# Substitutions in a minibinder against an Alteromonadales thioredoxin domain-containing protein

The target was a thioredoxin domain-containing protein from Alteromonadales.

Target sequence: MSNTSLKPADIMPSLVVSDVDEKKVDLVDRISDSPWKMIVVYRGQHCPKCTAQLNELAKVHKDFKEAGVEVVAVSGDSHEQLNKHLEKIDINFPIYYGLTIEQMTDLGLHISEPRSGAETDHPFAEPGIYVLNEKNQLQMVDISNSPFVRPDLEQLLGGIKFSRENDYPIRGTFIK

Starting minibinder, the first parent: GPSPAERIRQRLDFYRDESEEVDDLAMLRVIAQFVRRILRKAPDSAQGKAVLAAVEAKIRRLQ

A model of the two together, with the target as the first chain:
């Protein structure tokens, strides 16, 4: 059988990671009554563009919540690295660490080696955003190989609102 | 940039303002978690204690 990666409309696989208090959490579980969930995979504390995005996401988090979407973020960082990163960001959504290389691969993420030991001490995922509908199906996905390529958060929010208001179908499901 | 003490005050101002603007229990619990983390590093912060008390009181009212 051919190898398959996570595709639009697939049920999101279990993603057990750790929260800031070192508790295990499955990212596909809801933490609120929001029907949709957005999982933001970021490169780690070494990435200034990721830091900026997390701070920007916090400013619009309420709008995502009002649109029916709960938001979480995750990286392959260690607990210590996440603790240091939290000194530089002001966020109001749950943030997790310990995304494994196997999980990154299952999600179809691009994985980079650090350019040097000064950058970070582990391979890490390049950016990814996974929007799950009320059936835990992958409704929208953005996977990039660069810290400079990421969706505009206001445009993404507008698209989510439109999709929920209009029952917009899951696109990208052509099988060849 | 800001001193460590200034950064703590700025973070606590942020969480106070955020907690006043939202009535979502999940968001308030996350805010409380982050304020508790700040207090573990700055246990004598009167501001931190006041923000945490206010957030926890709001959570109790909304439960």
């Amino acid at each position: 059988m051919s190898n398959t990666s996570l595709k639009p409309a697939d049920i999101m696989p279990s993603l057990v990671v750790s929260d800031v208090d070192e508790k295990k959490v499955d990212l596909v579980d809801r933490i609120s009554d929001s029907p949709w969930k957005m999982i933001v995979v970021y490169r780690g504390q070494h990435c200034p563009k990721c830091t900026a995005q997390l701070n920007e996401l916090a400013k619009v988090h309420k709008d995502f919540k009002e649109a029916g979407v709960e938001v979480v973020a995750v990286s392959g960082d260690s607990h210590e690295q996440l603790n240091k990163h939290l000194e530089k960001i002001d966020i109001n959504f749950p943030i997790y660490y310990g995304l494994t290389i196997e999980q990154m691969t299952d999600l179809g993420l691009h994985i980079s080696e650090p350019r040097s030991g000064a950058e970070t001490d582990h391979p890490f995922a390049e950016p990814g955003i996974y929007v799950l509908n009320e059936k835990n199906q992958l409704q929208m996905v953005d996977i990039s190989n660069s810290p400079f390529v990421r969706p505009d958060l206001e445009q993404l929010l507008g698209g989510i609102k439109f999709s929920r208001e209009n029952d917009y179908p899951i696109r990208g499901t052509f099988i060849k | 940039g800001p001193s460590p003490a200034e950064r703590i005050r700025q973070r606590l101002d942020f969480y106070r303002d955020e907690s006043e603007e939202v009535d979502d229990l999940a968001m308030l619990r996350v805010i409380a978690q982050f304020v508790r983390r700040i207090l573990r590093k700055a246990p004598d912060s009167a501001q931190g204690k006041a923000v945490l008390a206010a957030v926890e009181a709001k959570i109790r009212r909304l439960q």

All structures and outcomes described here were computed rather than measured, and real binding may differ from these predictions.

## Q33I

Binder Gln33, in helix 2, rested against target Val20 and hydrogen-bonded to target Asp21. Q33I seemed to leave predicted affinity intact.

Isoleucine lost the hydrogen bond and only grazed Val20, while binder Met27 picked up a contact with target Lys62. The glutamine's contacts probably contributed little, or their loss was offset. The parent was kept.

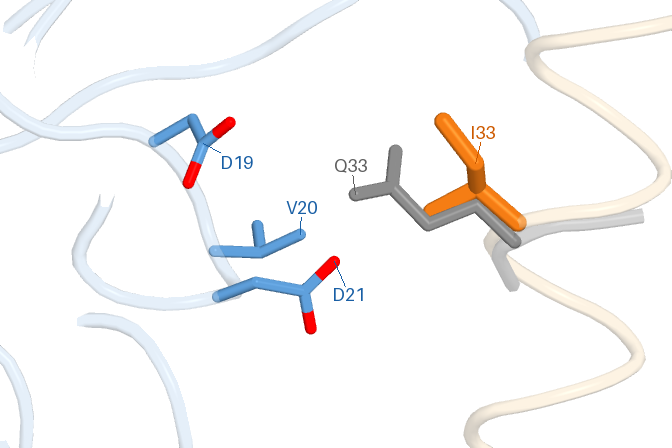
Q33I beside target Asp19, Val20 and Asp21, with the old side chain in gray, the new one in orange and target residues in blue. Here and below, any dashes link polar atoms that lie close in one sampled model; the text goes by what most predictions agree on, which may be fewer bonds.

## Y15T

Binder Tyr15, in helix 1, hydrogen-bonded to the backbone of target Ile91. The binder carrying Y15T underperformed the parent in predicted binding by a wide margin and was dropped.

The variant could not be placed reliably on the target, so its contacts were unknown. Threonine also has a hydroxyl, but holds it close to the helix, probably too far from the target backbone that tyrosine reached.

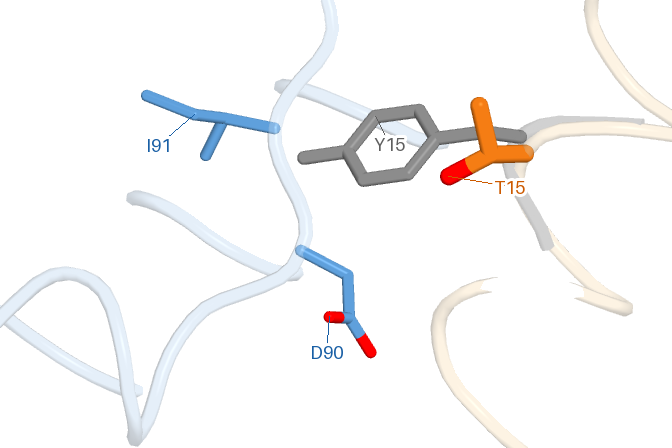
Y15T laid onto the parent's pose, with target Asp90 and Ile91.

## R7E

Binder Arg7, in helix 1, formed a salt bridge with target Asp90 and a hydrogen bond to the backbone of target Glu87. On a quick pass, R7E seemed to hurt predicted binding.

Glu7 held no lasting contact with the target, and binder Arg37 shifted its packing from target Val20 to Leu86. Reversing the charge beside two acidic target residues probably turned attraction into repulsion. Arg7 stayed.

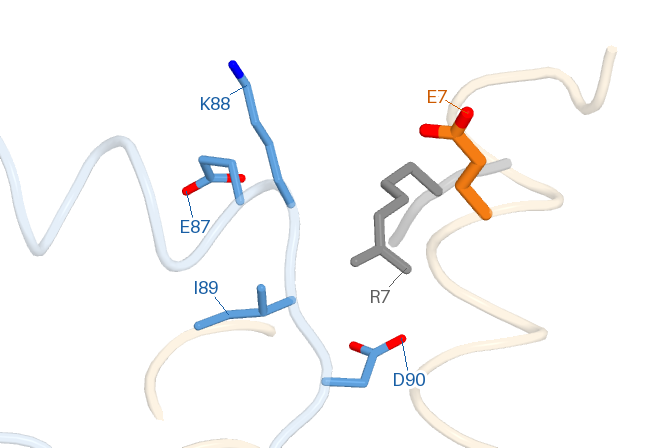
R7E near target Glu87, Lys88, Ile89 and Asp90.

## F14N

Binder Phe14, in helix 1, lay against target Asp90. The entry for F14N read as essentially no change from the parent in modelled binding.

Asn14 only brushed Asp90. Binder Arg11 gained packing against that aspartate and binder Met27 against target Lys62, while binder Gln33 lost its packing against target Val20. The aromatic ring appeared dispensable, perhaps because a charged aspartate offers it little hydrophobic surface. The substitution was not carried forward.

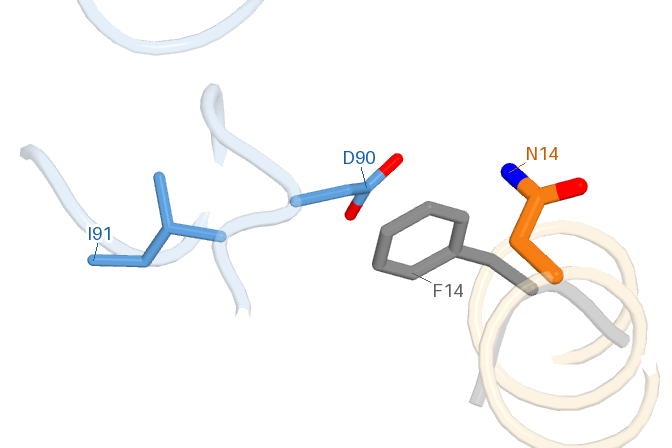
F14N beside target Asp90 and Ile91.

## Y15N

Y15N put an amide in place of the binder tyrosine that bonded to the backbone of target Ile91. Predicted binding by this variant trailed far behind that of the parent.

No dependable bound arrangement emerged. Asparagine, like threonine, can form hydrogen bonds, so polarity alone seemed insufficient here. The position probably depended on tyrosine's long, rigid ring to deliver its hydroxyl, and Tyr15 was retained.

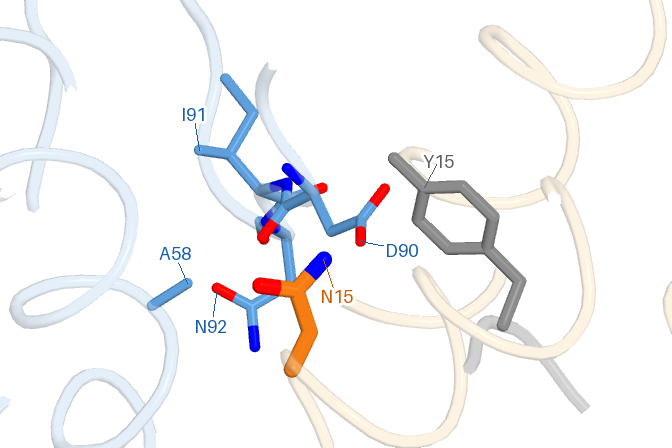
Y15N laid onto the parent's pose, with target Ala58, Asp90, Ile91 and Asn92.

## A26R

A26R replaced a binder alanine in helix 2 that sat against target Ser32. Next to the parent, the variant was predicted to bind far worse.

Its position on the target was too uncertain to assign contacts. Alanine's methyl group allows a close approach, and arginine may have been too bulky for the space, although its charge could also have mattered. Ala26 stayed.

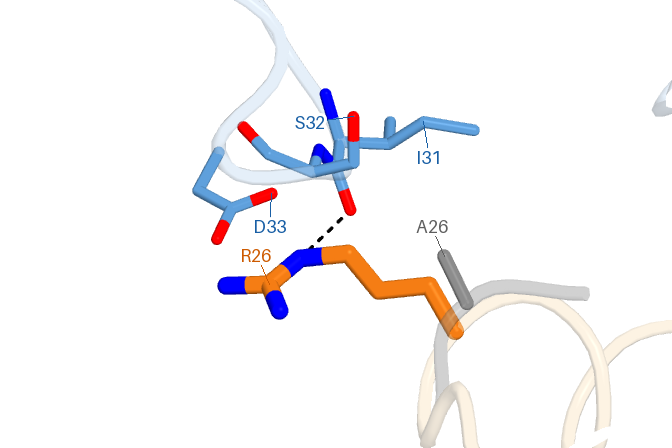
A26R near target Ile31, Ser32 and Asp33.

## K41H

Binder Lys41, in helix 2, made a salt bridge with target Glu87. K41H seemed to diminish computed affinity and was set aside.

His41 found no stable partner on the target. Histidine is shorter than lysine and mostly uncharged at neutral pH, so it probably lacked both the reach and the charge to pair with the glutamate.

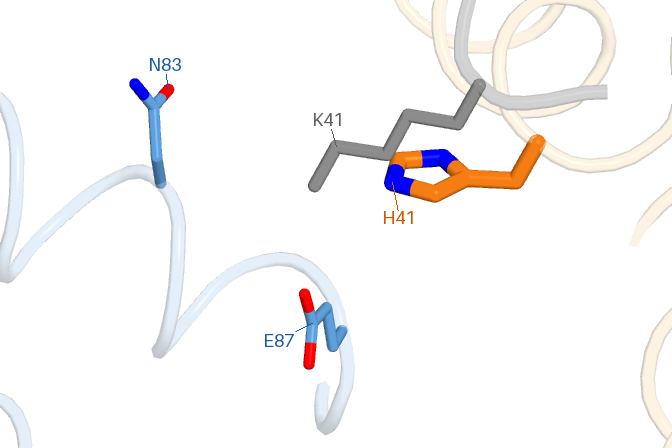
K41H with target Asn83 and Glu87.

## E18R

Binder Glu18, in helix 1, hydrogen-bonded to target Asn92. With E18R, the binder roughly matched the parent in predicted binding.

Arg18 scarcely reached Asn92, and the salt bridge between binder Arg40 and target Asp21 also disappeared. Tolerance of both losses suggested that neither interaction was decisive, as is common for polar contacts that compete with water. The parent was unchanged.

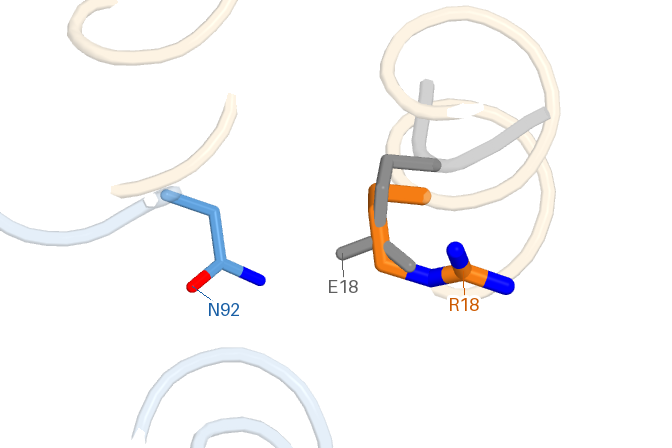
E18R beside target Asn92.

## M27E

Binder Met27, in helix 2, leaned against His61 and Lys65 on a target helix. In brief, M27E seemed to hurt modelled binding.

Glu27 still touched both residues but formed no salt bridge with the lysine, and binder Phe34 gained a contact with target Ile95. The glutamate may have paid the cost of shedding water without being positioned to pair its charge. It was not adopted.

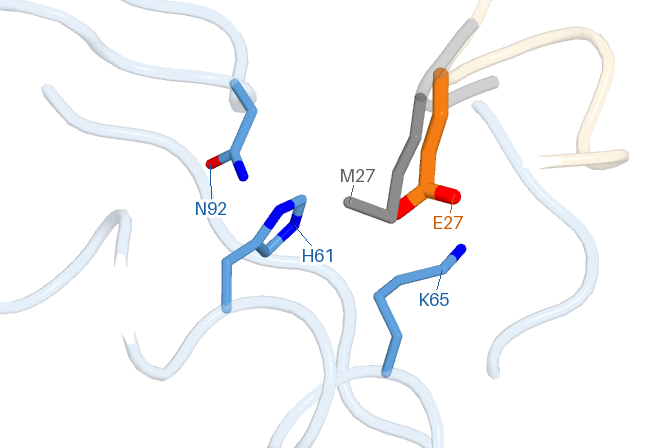
M27E among target His61, Lys65 and Asn92.

## R11V

Binder Arg11, in helix 1, formed a salt bridge with target Asp90. R11V went down as a large regression from the parent in predicted binding.

The prediction gave no trustworthy placement for this variant. Valine is short, uncharged and branched near the backbone, so it could not have kept the salt bridge and may also have made the helix less stable. The parent stood.

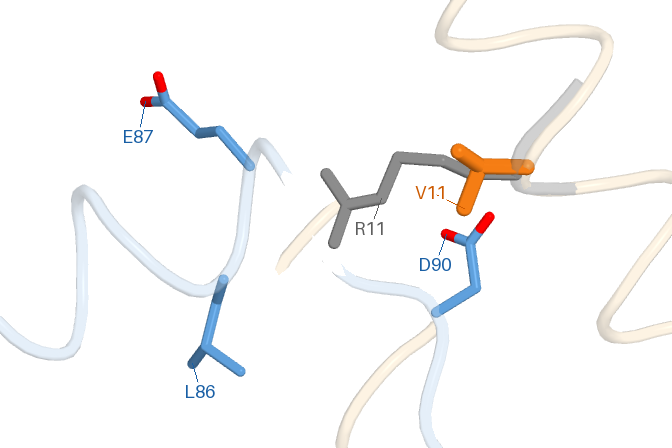
R11V laid onto the parent's pose, with target Leu86, Glu87 and Asp90.

## R11N

R11N exchanged the same binder arginine, the partner of target Asp90, for a neutral polar residue. Computed binding by the variant fell far short of the parent's.

Again the binding geometry was unresolved. Valine and asparagine differ in polarity, but both lack arginine's length and charge, and both suit helices less well. Any of these shared features could have explained the two results. Arg11 was kept.

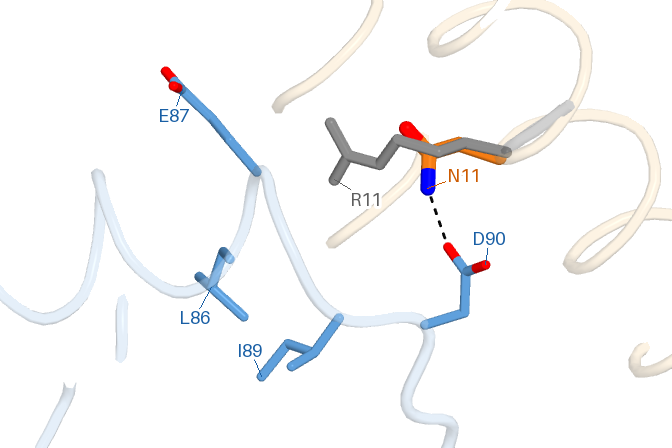
R11N near target Leu86, Glu87, Ile89 and Asp90.

## M27D

M27D placed an aspartate where binder Met27 had contacted target His61 and Lys65. Compared with the parent, the variant was predicted to bind better, and it became the new parent.

Asp27 gave up His61 but stayed against Lys65 and formed a salt bridge with it. Binder Val30 lost its contact with target Asn92. Since glutamate carried the same charge and had fared worse, geometry was the likely difference: the shorter side chain apparently set its carboxylate where the lysine could meet it.

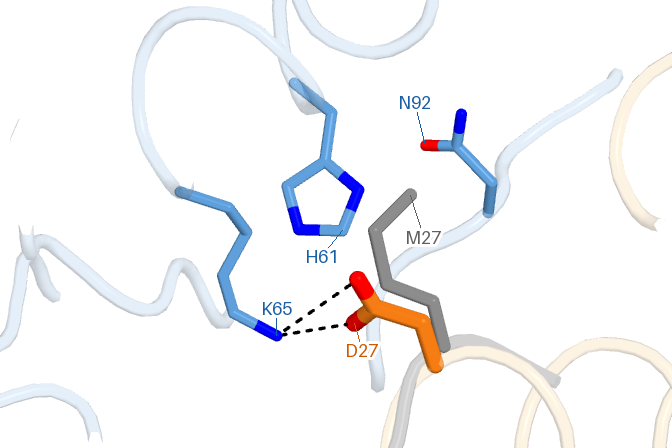
M27D among target His61, Lys65 and Asn92.

## V22T

Binder Val22 lay in the loop between helices 1 and 2, with no persistent target contact. V22T seemed to enhance predicted affinity and was carried forward with M27D.

Thr22 did not engage the target either, and binder Asp27 lost its packing against target Lys65 while keeping the salt bridge. The contacts did not explain the gain. An effect of the new hydroxyl on the loop's shape or hydration was one possibility.

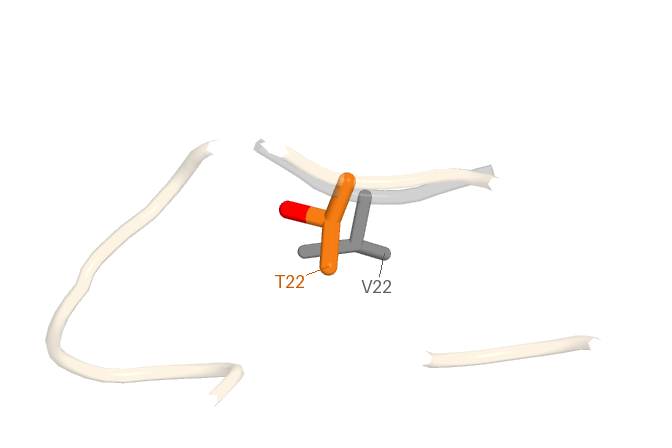
V22T in the binder, with no target residue close enough to draw.

## F34Y

Binder Phe34, in helix 2, made hydrophobic contacts with target Leu86 and Ile91. The binder carrying F34Y outperformed the parent in modelled binding, and the substitution joined M27D and V22T.

Tyr34 packed against target Ile91 and Ile95 and hydrogen-bonded to the backbone of target Phe93 and Ile95. The added hydroxyl, which can both donate and accept hydrogen bonds, probably anchored a ring already suited to this nonpolar patch.

Relative to the parent, binder Arg37 gained a hydrogen bond to the backbone of target Val20 and stopped touching target Leu86. Binder Arg11 lost both a bond to the Leu86 backbone and its salt bridge with target Asp90, so that bridge appeared unnecessary in this background.

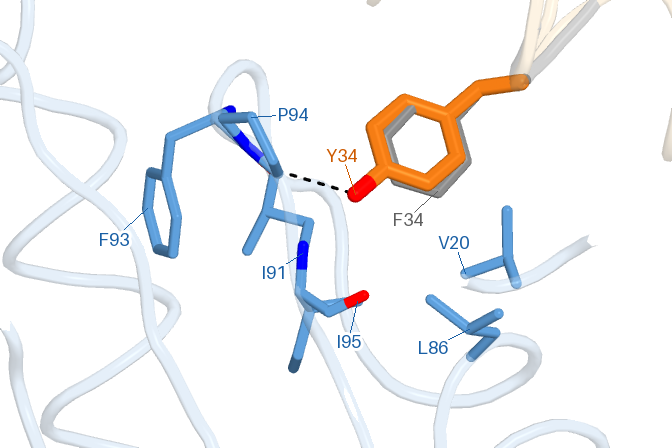
F34Y with target Val20, Leu86, Ile91, Phe93, Pro94 and Ile95.

## A46E

Binder Ala46, in helix 3, had no regular contact with the target. At a glance, A46E seemed neutral for predicted binding.

Glu46 likewise stayed clear of the target, and its charge was probably too distant to matter. The parent was retained.

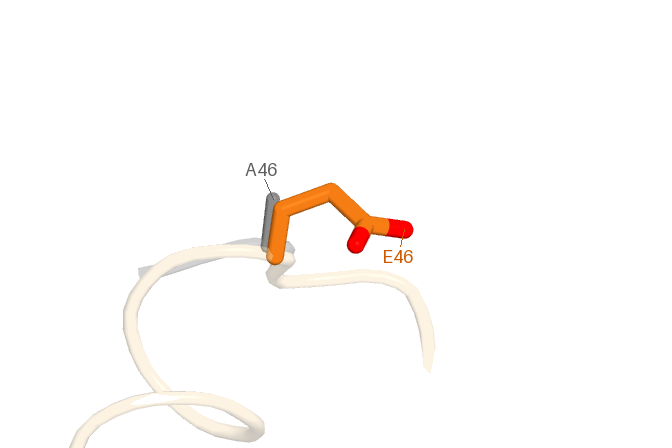
A46E in the binder, with no target residue near enough to show.

## R60E

Binder Arg60, farther along helix 3, also lacked a steady target partner. The entry for R60E was one of no appreciable change from the parent in computed binding.

Glu60 gained no contact. The same charge reversal had been costly at binder position 7, which suggested that local pairing mattered more than the binder's overall charge. R60E was left out.

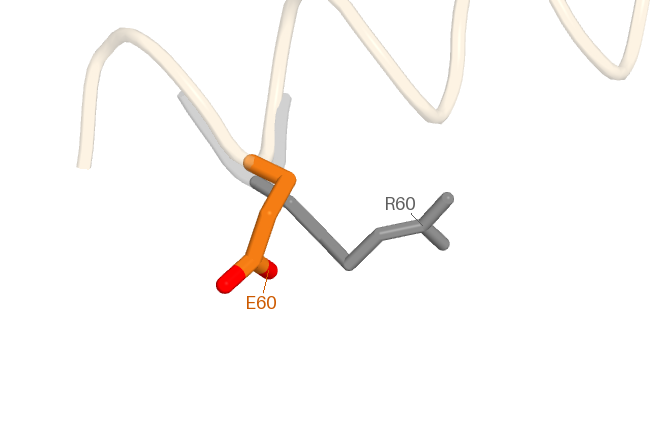
R60E in the binder, with no target residue within drawing range.

## D27L

Binder Asp27 held the salt bridge with target Lys65, and D27L made this position nonpolar again. Predicted binding by the variant trailed that of the parent.

Leu27 settled against target His61 and had no charge to offer Lys65. Nonpolar packing, which methionine had also provided, appeared to be worth less here than a well-placed ion pair. Asp27 remained.

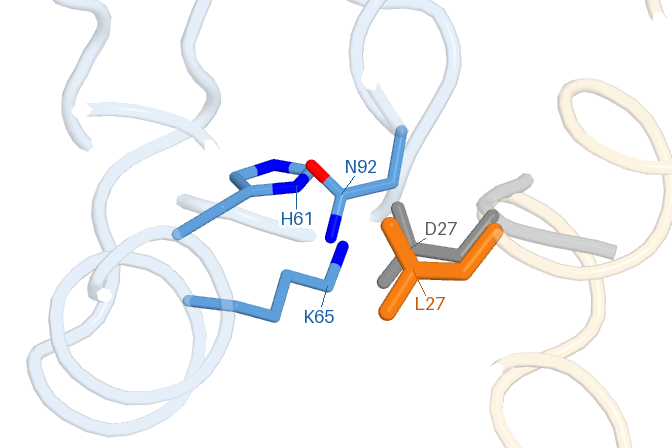
D27L among target His61, Lys65 and Asn92.

## V22T, M27D and F34Y together

The best design overall carried V22T, M27D and F34Y. It was predicted to bind far better than the starting design, and its interface was modelled with confidence.

Final sequence: GPSPAERIRQRLDFYRDESEETDDLADLRVIAQYVRRILRKAPDSAQGKAVLAAVEAKIRRLQ

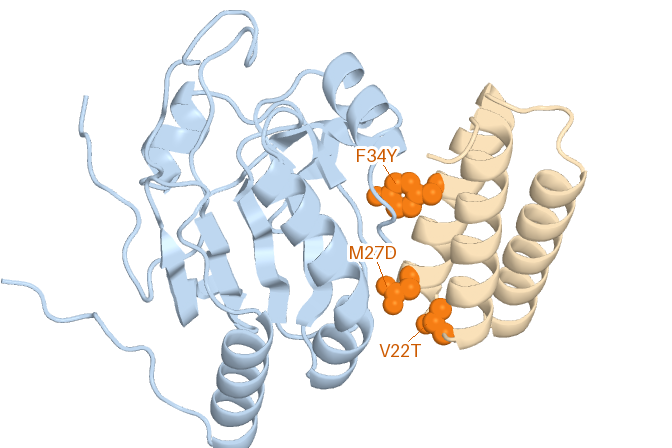
The whole final complex, with the target in pale blue, the binder in pale orange and the side chains changed by V22T, M27D and F34Y as orange spheres.

The predictions favored a binder that reached the target backbone from Ile91 to Ile95 with two tyrosines, at binder positions 15 and 34. Short polar residues were very poor replacements at 15, and tyrosine outranked phenylalanine at 34. At binder position 26, facing target Ser32, small alanine was strongly preferred to arginine.

Around these positions, the predictions favored complementary charges of suitable length. Binder Arg7 and Lys41 paired with target Asp90 and Glu87, respectively, while aspartate at binder position 27 suited target Lys65 better than methionine, glutamate or leucine. Arginine was much preferred to valine or asparagine at binder position 11, although its salt bridge was absent from the final design and its role remained uncertain. Threonine was favored at binder loop position 22 for reasons the contacts did not reveal.

Binder positions 14, 18, 33, 46 and 60 each tolerated the one substitution tried. Binder Asp24, Val30, Arg37 and Arg40 contacted the target but were never varied. By these predictions, the changes to avoid were shortening Tyr15 or Arg11, putting a bulky charged residue at 26, removing the positive charge at 7 or 41, and giving position 27 a side chain that did not form the salt bridge with target Lys65.